# Shaping a minibinder against a Campylobacterales thioesterase

The starting design is a 76-residue minibinder that sets a helix and several strands against a thioesterase from Campylobacterales.

Target sequence: MNIPHQEPIKFAKELLEVNKEFIKVKCEFSSLPTLPMLFEAAAQSSAGFSQEKEAKIGFLVSVKEVKLNKEPDTLEYVIKVEKNLEFGAVCEFSFNVFDLAENTNFATGVLTVMIQE

Starting design: HIVSLAEALKYILNEKNEIPVQAKSNTRRVFTVTDKDSDGPEPDILRFEFEFSLKKGRFVLIEAKKNGVELPVEKQ

Folding the sequences together gives this model.
């Protein structure tokens, strides 16, 4: 993905699917992710909504409604991000963390991201 | 009582909590959780630091307060 992050902190690797309602991004970790690594990866993945425009930096400013359904046990995931709400520079997204087959939901939550130019 | 990271994570998973995040650098985030359901005159507060400039990231509890009183936290 075209985002300003560099290894080892670039978790969002490949844009798998994009439409107006959601995006899916392949995310990869060098070690089993902790919950805040998933938050960061989801925030990176949300940049996929703006890939048709010049890249803008988005910063995670809050999380809520976090559920951990299964402890992460692999290094590769598909993160699905859905845009809930956009107000000025602030966007709210729902995220879901799946295995590559999209059979297991590991975690879900709601992010608020602030977009800067 | 020393507050553990595992005990503190229950507050992140509480669906009633919205958790502000503060970027301290490109690779450091501070999460602040306020438990508004506490019985005291002041809410319970937990602060976590996530640092991911290392290959596997580090997530630690850095501050705990119960009813305005600082509690010792597990060193990491």
């Amino acid at each position: 993905m075209n985002i300003p992050h560099q290894e080892p902190i670039k978790f969002a690797k490949e844009l798998l699917e994009v439409n107006k309602e959601f995006i899916k991004v392949k995310c990869e970790f060098s070690s089993l992710p902790t919950l805040p690594m998933l938050f960061e990866a989801a925030a990176q993945s949300s940049a996929g909504f703006s890939q048709e425009k010049e890249a803008k930096i988005g910063f995670l400013v809050s999380v809520k409604e976090v559920k951990l359904n299964k402890e992460p046990d692999t290094l590769e995931y598909v993160i699905k991000v859905e845009k809930n709400l956009e107000f000025g520079a602030v966007c709210e997204f729902s995220f879901n963390v799946f295995d590559l087959a999209e059979n297991t939901n590991f975690a879900t939550g709601v992010l608020t991201v602030m977009i800067q130019e | 009582h020393i507050v553990s990271l595992a005990e503190a994570l229950k507050y992140i998973l509480n669906e009633k909590n919205e958790i502000p995040v503060q970027a301290k650098s490109n690779t450091r985030r501070v999460f602040t959780v306020t438990d508004k359901d506490s019985d005291g005159p002041e809410p319970d507060i937990l602060r976590f630091e996530f640092e991911f400039s290392l290959k596997k990231g580090r997530f630690v509890l850095i501050e705990a307060k119960k009813n305005g009183v600082e509690l010792p936290v597990e060193k990491q």

All structures and changes in binding described here are computed predictions, not laboratory observations.

The binder's first strand pairs with a target strand, through backbone hydrogen bonds from I19 to target V63 and from V21 to target V61. Its helix lies against target F39, V66 and K67. Phenylalanines on its other strands cover a largely nonpolar surface that includes target I9, P36, M37 and F39, beside a salt bridge to target E40.

## 1. I12F

Binder I12, in the helix, rests against target F39. How does phenylalanine fare in its place?

It ranks far lower, and the binder can no longer be placed reliably on the target. The rigid ring may be too bulky for the space beneath the helix.

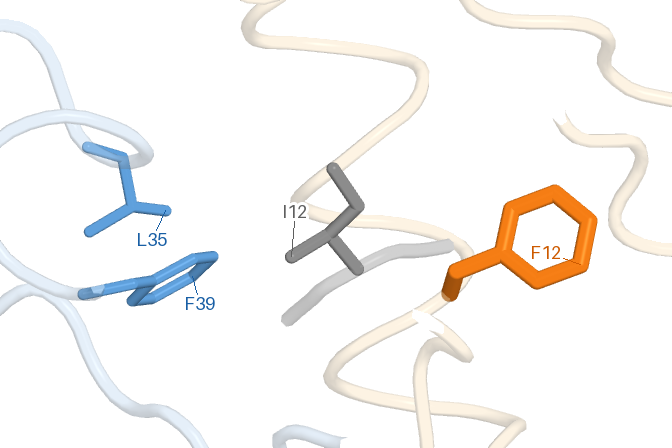
I12F near target L35 and F39, with the old side chain gray, the new one orange and target residues blue. In every panel, a dashed line is a polar contact in that particular model; only those that persist from model to model count as bonds in the text.

## 2. P20A

Binder P20, in the first strand, only grazes target V61 and S62. What happens when it becomes alanine?

Predicted affinity is higher, and P20A joins the running best. Alanine makes the same faint contacts, so these do not explain the gain. Removing proline's backbone constraint may let the strand pair more comfortably with the target.

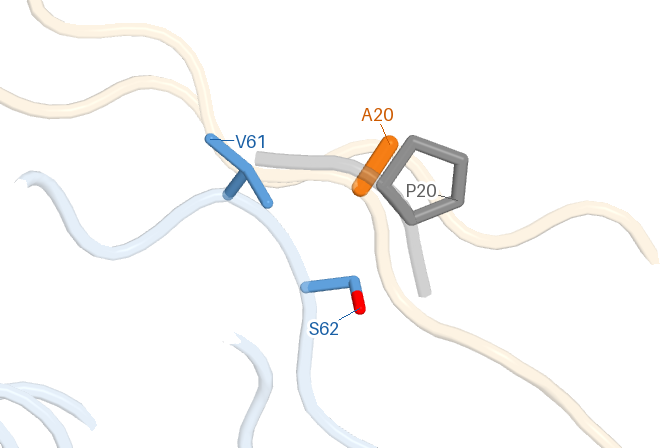
P20A beside target V61 and S62.

## 3. R29H

On the second strand, binder R29 forms the salt bridge with target E40. What does histidine do here?

It brings a predicted loss, so arginine stays. H29 scarcely reaches E40, probably because it is shorter and mostly uncharged at neutral pH.

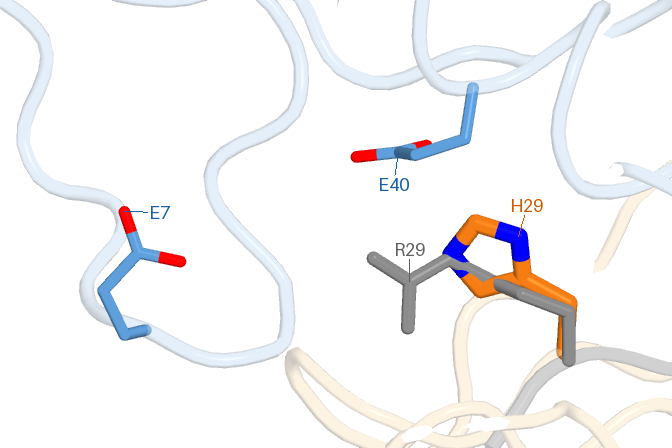
R29H with target E7 and E40.

## 4. F52H

Binder F52, on the third strand, lies against target I9, F11 and E40. How does a histidine ring compare?

Predicted affinity is far lower, with no dependable model of the complex. A smaller, polar ring likely suits the greasy side chains of target I9 and F11 poorly.

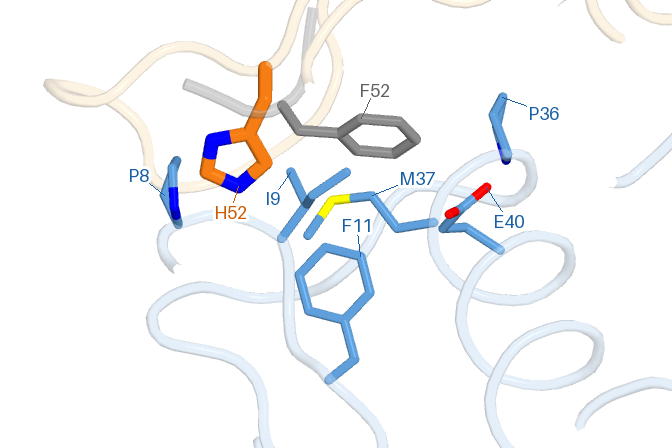
F52H among target P8, I9, F11, P36, M37 and E40.

## 5. F31Y

From the second strand, binder F31 covers target P36 and F39. What follows when tyrosine adds a hydroxyl?

A large predicted loss follows, and the binding arrangement becomes uncertain. The hydroxyl may be forced into a snug nonpolar site without a hydrogen-bond partner.

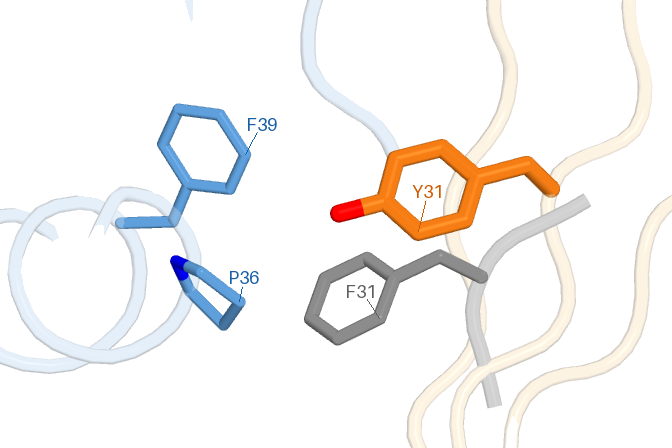
F31Y laid onto the earlier design's pose, with target P36 and F39.

## 6. K36D

Binder K36 sits in a loop and has no lasting contact with the target. What comes of reversing its charge with aspartate?

The variant ranks far lower and has no trustworthy placement. Contacts offer no explanation, though the mutation might disturb the binder's own loop or charge balance.

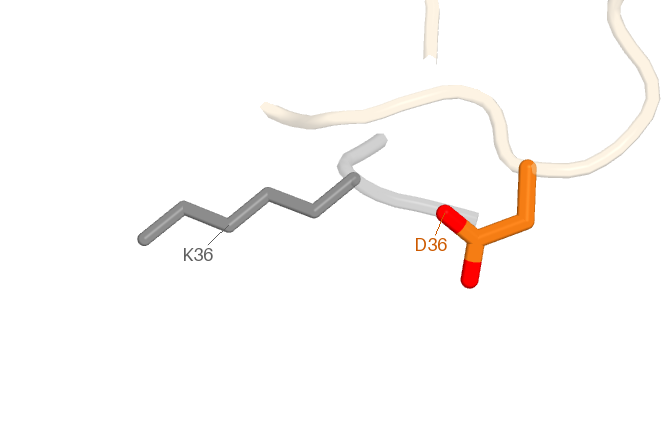
K36D laid onto the earlier design's pose, with no target residue near enough to draw.

## 7. F59L

Binder F59, on the fourth strand, leans on target P36. How does leucine, also nonpolar, perform?

Predicted affinity is much lower, and how the variant would dock is unclear. Aromatic faces stack well against proline rings, an interaction that leucine probably cannot replace.

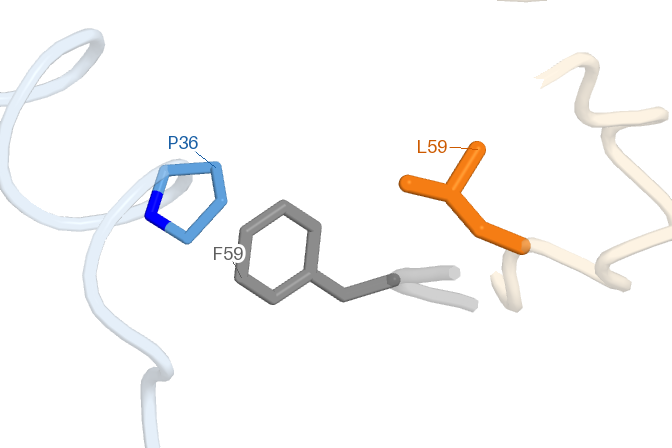
F59L laid onto the earlier design's pose, beside target P36.

## 8. S53R

Binder S53, on the third strand, brushes target I9. What is the effect of a long, charged arginine?

The result is a large predicted loss, without a reliable structure to interpret. Added bulk and charge may be unwelcome beside nonpolar target I9.

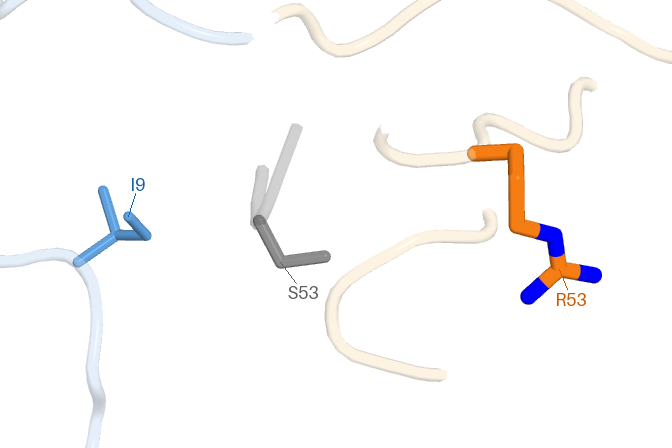
S53R laid onto the earlier design's pose, beside target I9.

## 9. E15Y

In the loop after the helix, binder E15 lightly contacts target E65 and K67. Where does a tyrosine variant rank?

It ranks far below the running best, and its position on the target is unresolved. One possibility is that this loop cannot accommodate a large ring.

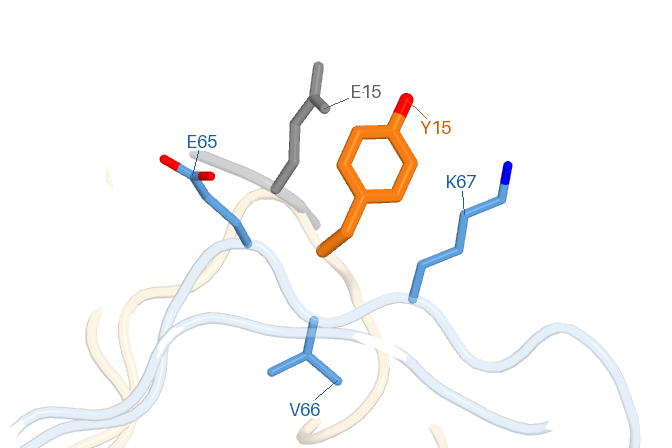
E15Y with target E65, V66 and K67.

## 10. I12L

In the running best, binder I12 makes only glancing contact with target L35, F39 and V66. What does its isomer leucine change?

This round gives a predicted gain, and I12L is carried forward with P20A. Leucine's own contacts remain light, but others shift. Binder L13 meets target L68, binder R58 meets target M37, and the backbone of binder G57 hydrogen-bonds to target S31. Meanwhile, binder E18 loses its contacts with target S62 and K64, and binder F50 leaves target M37.

Leucine favors helices more than isoleucine does and is less bulky than phenylalanine, which may help the helix settle.

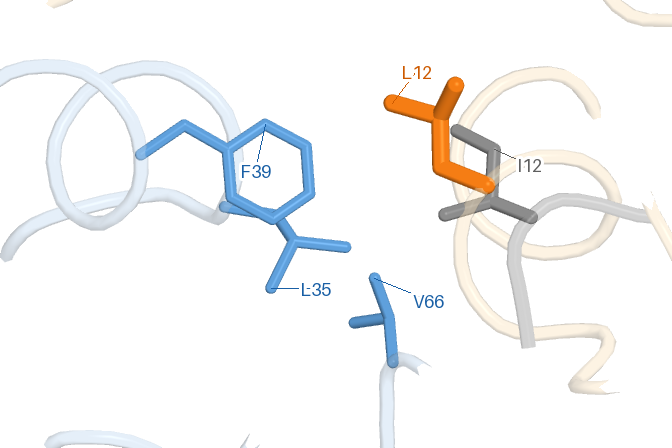
I12L with target L35, F39 and V66.

## 11. F52W

Binder F52 now rests on target I9 and F11. How does the larger tryptophan fare?

Predicted affinity is about the same, so phenylalanine is retained. W52 keeps those contacts and also reaches target P8 and M37, while binder K56 loses its backbone hydrogen bond to target S31. These changes may offset each other. Together with the histidine result, this suggests that the site prefers a largely nonpolar ring.

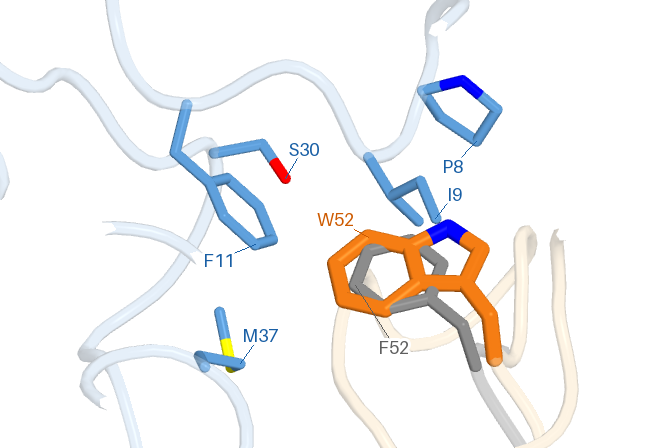
F52W among target P8, I9, F11, S30 and M37.

## 12. L13A

Binder L13, in the helix, presses against target L35 and L68. What happens when it is trimmed to alanine?

The design ranks far higher, and L13A enters the running best. A13 only skims target L35, V66, K67 and L68. However, binder L9 now meets target T34, binder L12 meets target P36, and binder E15 forms a backbone-to-backbone hydrogen bond with target V66. The smaller side chain seems to let the helix and its following loop sit closer.

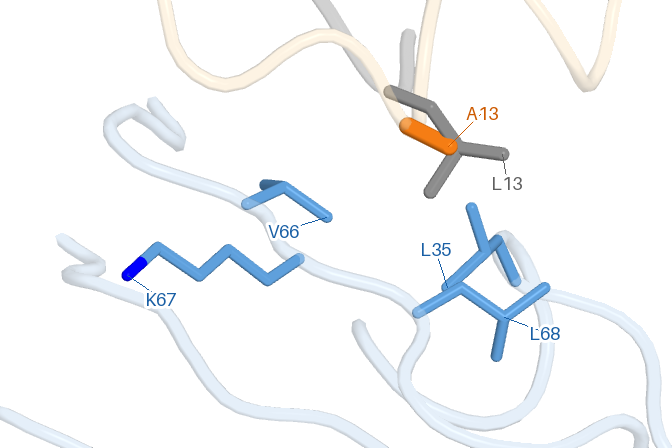
L13A with target L35, V66, K67 and L68.

## 13. A13W

Binder A13 lies just within reach of target L35, V66, K67 and L68. What does tryptophan do in this spot?

It causes a large predicted loss, and alanine stays. W13 contacts target L35 and L68, while binder F50 and F52 pick up target M37 and E40, respectively. Yet binder L9 loses target T34 and P36, and binder L12 also loses P36. Like leucine before it, tryptophan probably props the helix away from the target.

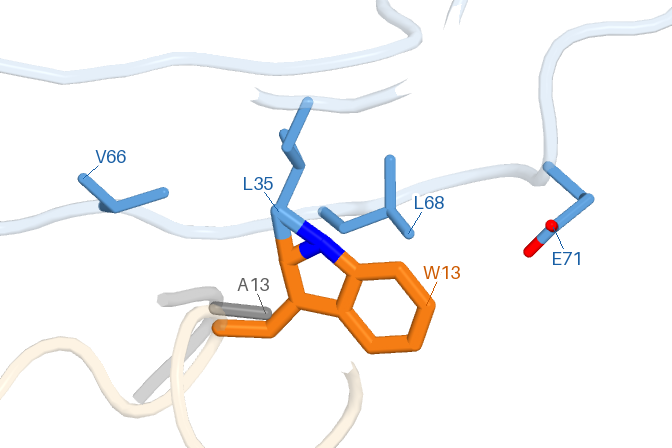
A13W with target L35, V66, L68 and E71.

## 14. E15V

Binder E15 now lies against target E65 and K67, with a salt bridge to K67 and a backbone hydrogen bond to V66. How does uncharged valine compare?

The ranking is essentially unchanged, and the running best keeps glutamate. V15 gives up the salt bridge but preserves the packing and the backbone bond. Charge therefore appears dispensable here. Tyrosine's problem may have been size, although it was tried in an earlier design.

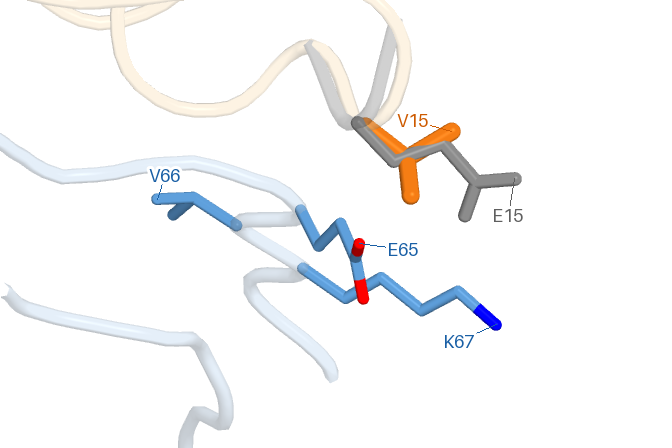
E15V with target E65, V66 and K67.

## 15. N14W

Binder N14, in the same loop, has marginal contact with target V66. What results from a mutation to tryptophan?

Predicted affinity is far lower. W14 engages V66 no more closely, and although binder F52 gains target E40, binder L9 parts from target T34 and P36, and binder L12 from target F39. The bulky ring may unseat the neighboring helix.

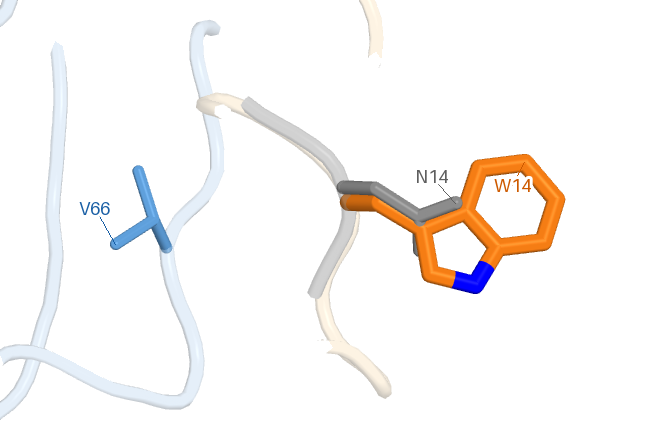
N14W beside target V66.

## 16. K24I

Binder K24, on the first strand, makes no persistent target contact. What difference does isoleucine make?

There is no clear predicted gain or loss, and the mutation is not kept. I24 does not engage the target either, which likely explains the result.

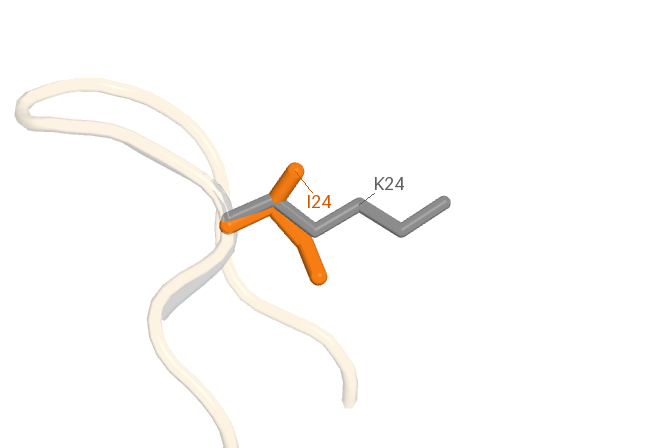
K24I, with no target residue near enough to draw.

## What this target wants from a binder

The overall best design carries I12L, L13A and P20A. It ranks far higher than the start, and its interface is predicted with confidence.

Final design: HIVSLAEALKYLANEKNEIAVQAKSNTRRVFTVTDKDSDGPEPDILRFEFEFSLKKGRFVLIEAKKNGVELPVEKQ

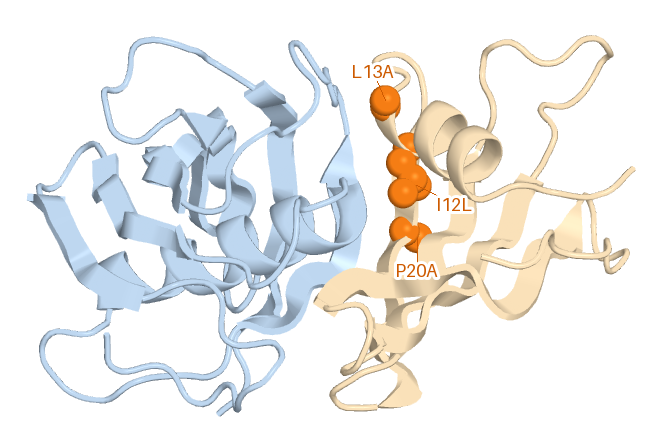
The whole final complex, with the target pale blue, the binder pale orange and side chains that differ from the start as orange spheres.

The predictions favor nonpolar aromatic cover for the target's hydrophobic surface. Binder F31, F50 and F59 gather around target P36, while binder F52 covers target P8, I9 and F11. Tryptophan is tolerated at binder position 52, but histidine there, tyrosine at 31 and leucine at 59 are strongly disfavored. Binder position 29 does better with arginine, which reaches target E40, than with histidine.

They also favor a closely seated helix, with binder L9 and L12 against target T34, P36 and F39, and a small alanine at binder position 13. Backbone hydrogen bonds link binder E15, I19 and V21 to target V66, V63 and V61, and alanine is preferred over proline at binder position 20.

In the binder, the predictions argue against aromatic bulk at positions 12 to 15, arginine at 53 and, for reasons the contacts do not reveal, aspartate at 36.